Interviewer: The target is a PAS domain-containing protein from Bacilli: MNEKERYQMLCLVEQSYKHWTEEQLPTPLLEKKDRLRWLDEQSPYGLLVQNTNAEPFFIYANKQAQNIFGYNLEEFLSIPSRKSAPPQKQKDRNLMLENVAMNGISTNYYGTRIDKQGKLFEIEKGIIWKLINESGALIGTAALIYISKV

The starting design is a 72-residue minibinder: MSKLNVELLYMAAKVPFQRIKDAGMPEEDLKKLEASWYEKAGKAGKNHREFQMLLPELDKALAEVREKAARQ

Here is the predicted structure of the unmutated complex.
């Protein structure tokens, strides 16, 4: 996934967040290209995007999400998004994602997740929202996550 | 700015502080930085632009600590 593709995805992430919340993602005051680079490379919160497949796959992860889960971007793009949760928690994760598909956004995204090394960790409070293009088509689902460690 | 975005900004600040600690800032300096930053954040309240200016301060501090460590 090259820089142009990452920044196009982040534009959609920003635009859809503003659509659902009527606010911008919290970022420094930066010009667009520098803001997209900050979201991609420096942001203290993780950003993940999954597609709309029946078995969703990740189609974007910023550097912080890569650090949180221990996958680089190409590894992230090769796994089903359900693999980010341990087997016994995948049903609960799916129910949260289904609620967002119905409602557009949730500000109460939480649960047990698993990193590349098999270590469990908790997302305490995150945000998930639908990604909608200019024509109103659903492109995927974004997640904003953060942890105080790592 | 909404309560959601304010809460997100406060939680998001914890990551840069951890990065700065891991990069080797002395504990006393880190405590001073934390106190100063949170005081400014409290004064900013829900002002989105003032919060946008507070985030770069932490990125600058991290870059400075990393640069100092690289020289040693």

How does it sit?

Designer: Helix 1 lays L4, L8, L9, M11, A12 and V15 across a surface that includes the target's P26, P44, I127 and Y146, with polar contacts from N5, E7 and R19. Helix 3 covers the target's T27 to L29 loop and reaches its W38. These structures and all the outcomes are computed, not measured in an assay.

Interviewer: The first step changes the binder with M11->F and D59->L. What happens?

Designer: Predicted affinity falls. M11 rested against target Y146, and D59 hydrogen-bonded to target W38. The variant has no reliable placement, so I can't describe new contacts or blame either change alone.

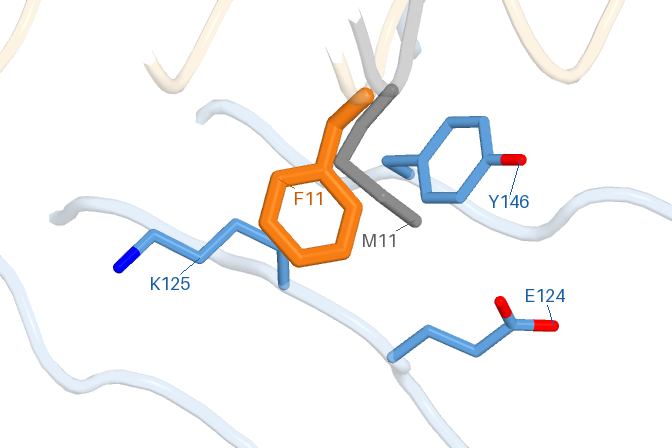
M11->F near target E124, K125 and Y146, with the old side chain gray, the new one orange and target residues blue. Dashes in these pictures mark polar contacts in a single prediction; some don't hold up in repeat predictions, and the text doesn't count them.

Interviewer: And D59->V by itself?

Designer: That is a poorer predicted binder than the start. Valine cannot make aspartate's hydrogen bond to target W38, which may be the cost in this design, though the new pose is uncertain.

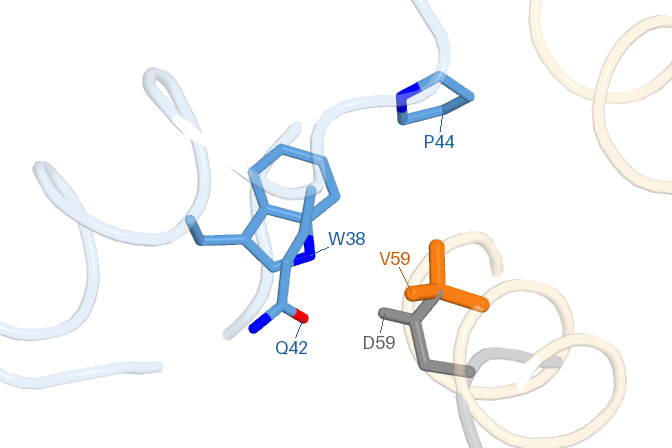
D59->V beside target W38, Q42 and P44.

Interviewer: What about L9->Y, on helix 1?

Designer: Predicted affinity rises sharply, making this the best design so far. Tyrosine keeps leucine's contact with target P26 and adds a hydrogen bond to the backbone of target T27. Aromatic rings sit well against proline, so both ring and hydroxyl could contribute. Y9 is carried forward.

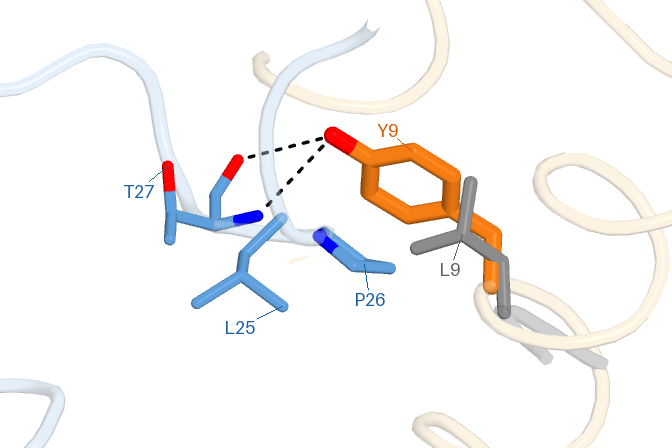
L9->Y with target L25, P26 and T27.

Interviewer: On that design, what does R19->F do?

Designer: It is expected to be a much weaker binder. Arginine hydrogen-bonded to target Q64, whereas phenylalanine only grazes target V150, and the bond from binder D59 to target W38 goes too. This spot seems to suit a long hydrogen-bond donor, so R19 stays.

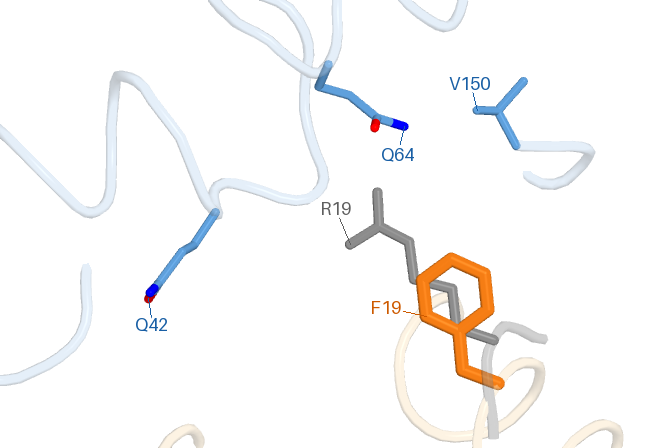
R19->F among target Q42, Q64 and V150.

Interviewer: How do P56->L and D59->V fare together?

Designer: They give a better predicted binder, and both join Y9 in the best design so far. L56 keeps proline's contact with target P28 and also reaches target L29. V59 trades the bond to target W38 for packing against target P28. More nonpolar cover for this loop plausibly helps. D59->V alone hurt the start, so its effect may depend on L56 or Y9, or L56 may outweigh it.

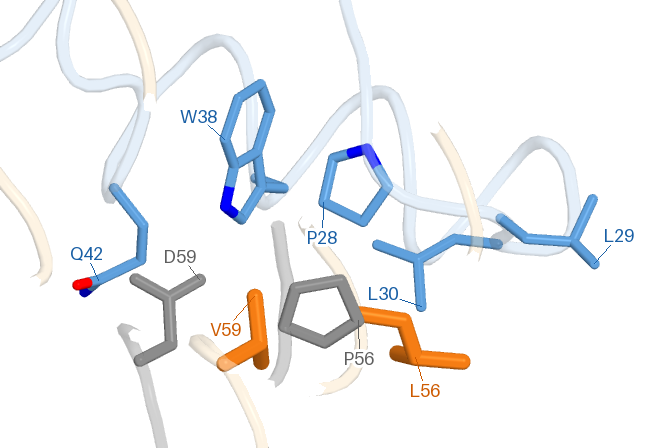
P56->L and D59->V with target P28, L29 and W38.

Interviewer: Suppose we make E7->F and Y9->F.

Designer: Predicted affinity is about the same, and neither is kept. F7 lies against target K125 in place of a salt bridge. F9 stays on target P26 but lacks the bond to target T27. That suggests the ring matters more than the hydroxyl at binder position 9, although the two changes could offset each other.

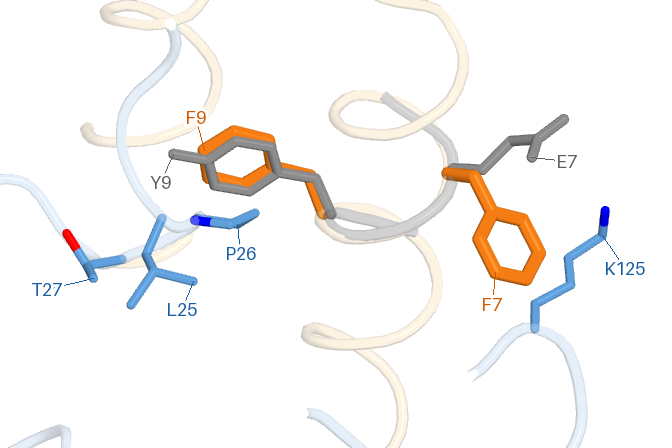
Y9->F and E7->F with target P26, T27 and K125.

Interviewer: What comes of Q52->V, on helix 3?

Designer: A far poorer predicted binder. Glutamine lay along target P28 and L29, and its backbone bonded to that of L29. The variant cannot be placed with confidence. A short, branched side chain may be unable to preserve that close fit.

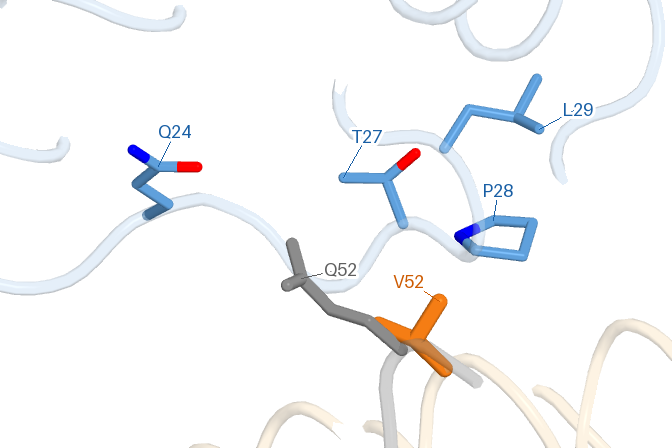
Q52->V beside target Q24, T27, P28 and L29.

Interviewer: And next door, M53->W?

Designer: Predicted affinity holds level. Methionine only brushes target L29, and tryptophan does no more, so the extra bulk apparently finds little to cover. M53 stays.

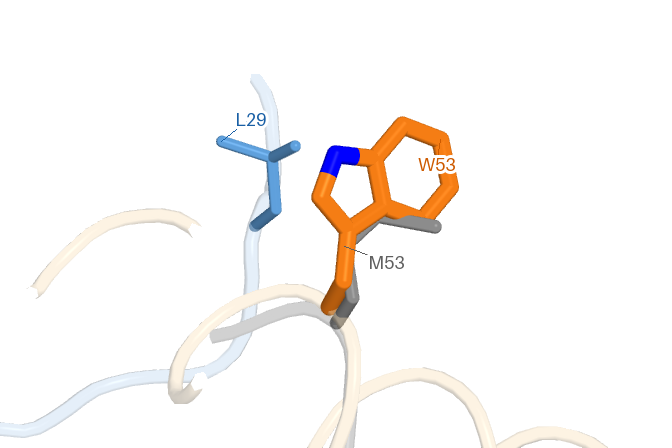
M53->W near target L29.

Interviewer: What if a step combines N5->H and M11->I?

Designer: It is expected to bind about as well as the best design so far, and isn't adopted. Histidine retains the hydrogen bond to target Y17 and leans on that residue, but loses the bond to the backbone of target Q24. Isoleucine touches target K125 and Y146, as methionine did. Each seems a passable substitute.

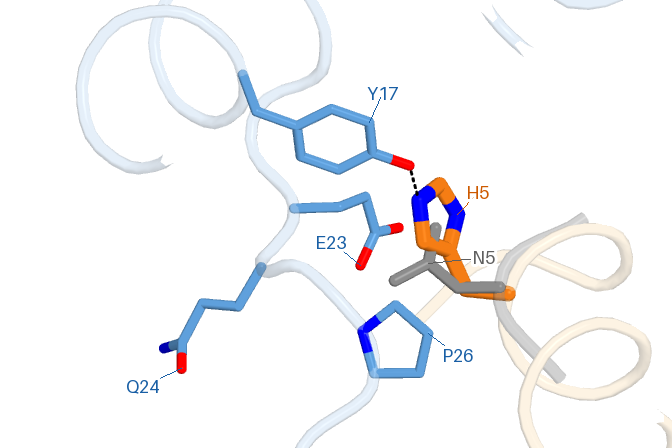
N5->H with target Y17, E23, Q24 and P26.

Interviewer: How about P16->Y?

Designer: That is expected to be a stronger binder, and it becomes the best design so far. Proline touched only target P44. Tyrosine keeps that contact, lies against target W38, and hydrogen-bonds to both W38 and the backbone of target Q42. A ring with a polar tip seems suited to this mixed surface. Removing a proline may also steady helix 1.

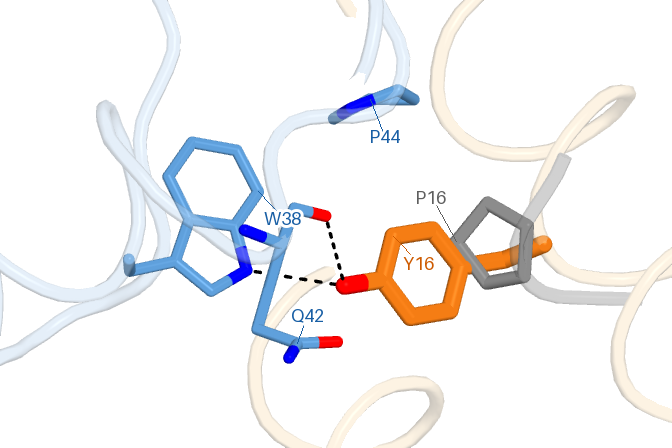
P16->Y among target W38, Q42 and P44.

Interviewer: With Y16 in place, what does A12->D do?

Designer: Predicted affinity falls steeply. Alanine sat against target P44, with its backbone bonded to target Y146. No dependable pose emerges for aspartate, but a charge is probably costly in such close, largely nonpolar quarters.

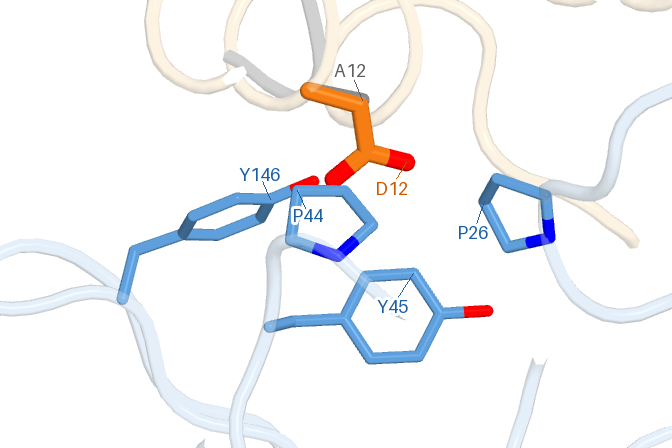
A12->D laid onto the earlier design's pose, with target P26, P44, Y45 and Y146.

Interviewer: And L55->R?

Designer: This too is expected to be a much weaker binder. Leucine nestled against target T27, P28 and W38. The variant's placement is uncertain, so I can only infer that a long, charged side chain fits that hydrophobic patch badly.

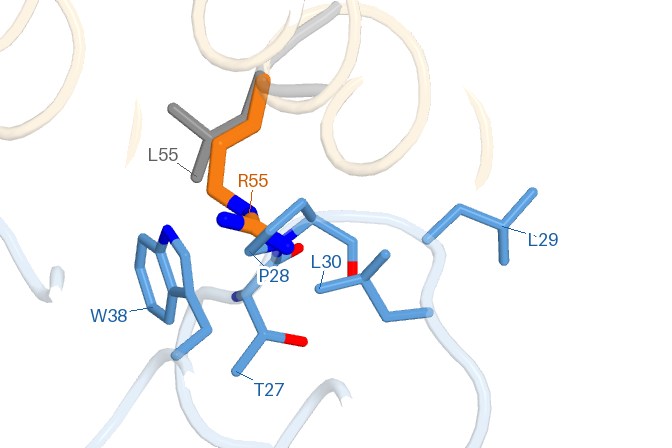
L55->R laid onto the earlier design's pose, with target T27, P28 and W38.

Interviewer: What is the effect of K14->M?

Designer: Predicted affinity hardly moves, and K14 stays. Lysine just skims target E124, and methionine makes no consistent contact, so this position appears peripheral.

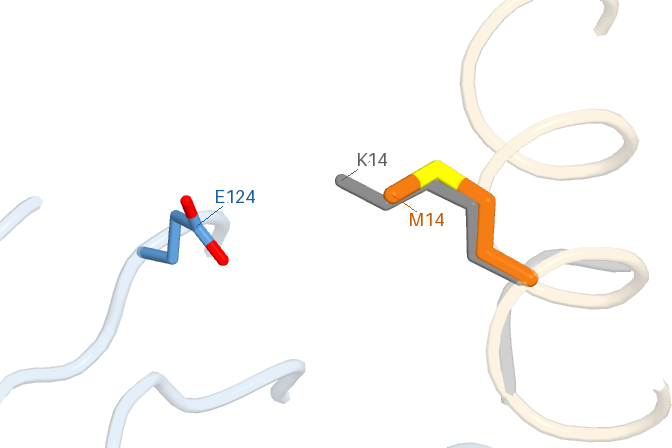
K14->M near target E124.

Interviewer: Take M11->F together with A12->F.

Designer: The result is a poorer predicted binder. F11 keeps target Y146 but exchanges the target's E124 and K125 for its P44. F12 spreads beyond target P44 to the target's P26, W38 and Y45, while losing the backbone bond to target Y146. Binder N5 also loses its bond to target Q24. The rings may nudge helix 1 out of place despite the added packing, but their effects can't be separated.

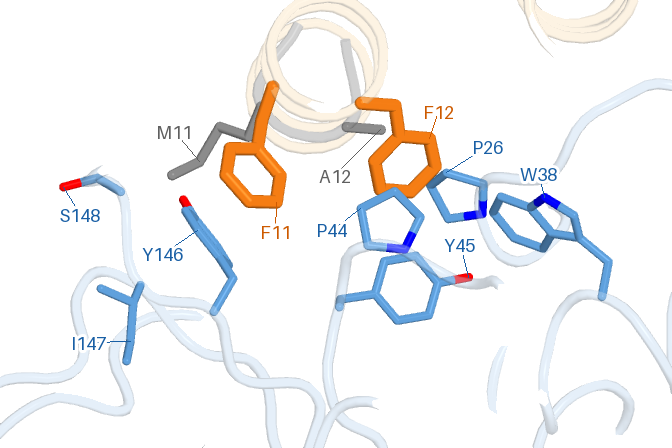
M11->F and A12->F with target P26, W38, P44, Y45 and Y146.

Interviewer: Where does H48->S leave things?

Designer: About level in predicted affinity, so H48 remains. Histidine rested on target Q24, and the smaller serine has no lasting contact. That interaction looks dispensable.

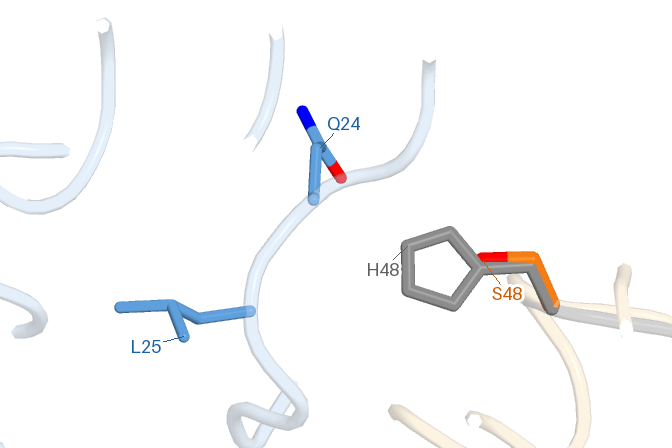
H48->S beside target Q24 and L25.

Interviewer: And N5->Q with H48->Q?

Designer: That makes a comparable predicted binder, and neither is kept. Q5 preserves the bonds to target Y17 and the backbone of target Q24, giving up one to target E23 while gaining packing on Y17. Q48 has only a glancing contact with target Q24, which fits the serine result.

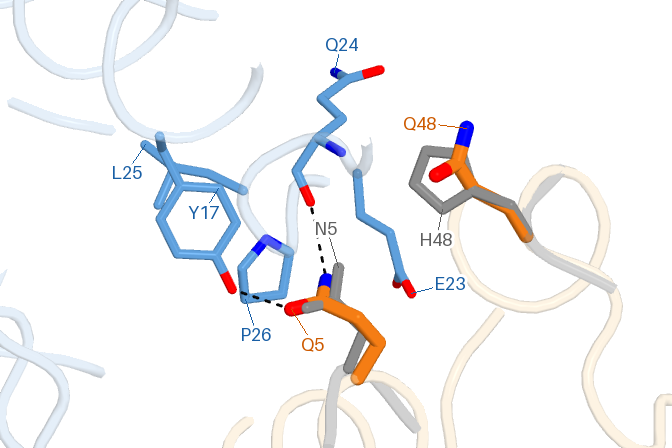
N5->Q and H48->Q with target Y17, E23 and Q24.

Interviewer: What about N5->Q paired with M53->K?

Designer: Predicted affinity is again essentially unchanged, and the best design so far stands. Q5 behaves as before, and lysine lies against target L29 as methionine does in this design, presumably through its hydrocarbon stem.

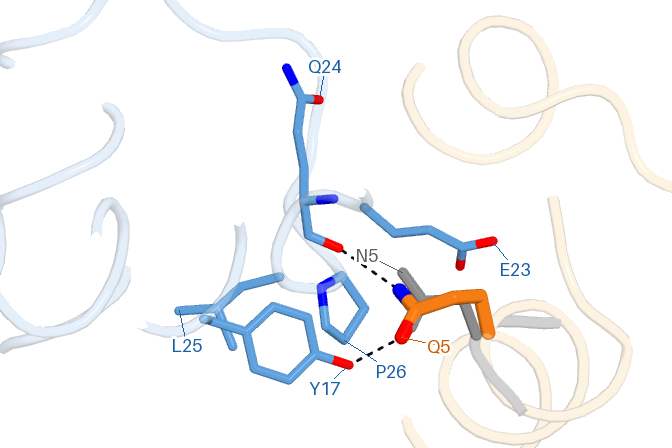
N5->Q near target Y17, E23, Q24 and P26.

Interviewer: Which design ranks best overall?

Designer: The one carrying L9->Y, P16->Y, P56->L and D59->V. Its modelled interface is confident, and it is expected to be a far stronger binder than the start: MSKLNVELYYMAAKVYFQRIKDAGMPEEDLKKLEASWYEKAGKAGKNHREFQMLLLELVKALAEVREKAARQ

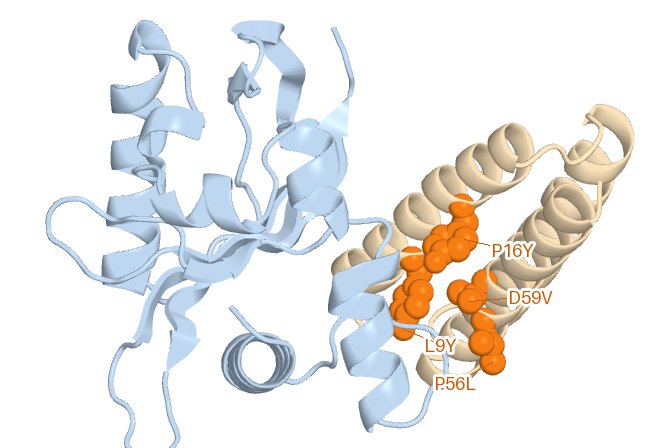
The whole final complex, with the target pale blue, the binder pale orange and side chains that differ from the start as orange spheres.

Interviewer: So what does this target want from a binder?

Designer: The predictions favor two aromatic residues on helix 1: one at position 9 against target P26, and a tyrosine at 16 against target W38 and P44. They also favor a small alanine at 12, and arginine at 19 to reach target Q64 and the nearby backbone. On helix 3, they favor glutamine at 52 along the target's P28 and L29, with leucine at 55 and, as a pair, leucine at 56 and valine at 59.

Binder positions 5, 14, 48 and 53 tolerate the replacements tried, without gain. The predictions argue against charge at 12 or 55, paired bulky rings at 11 and 12, and hydrophobic replacements like phenylalanine at 19 or valine at 52.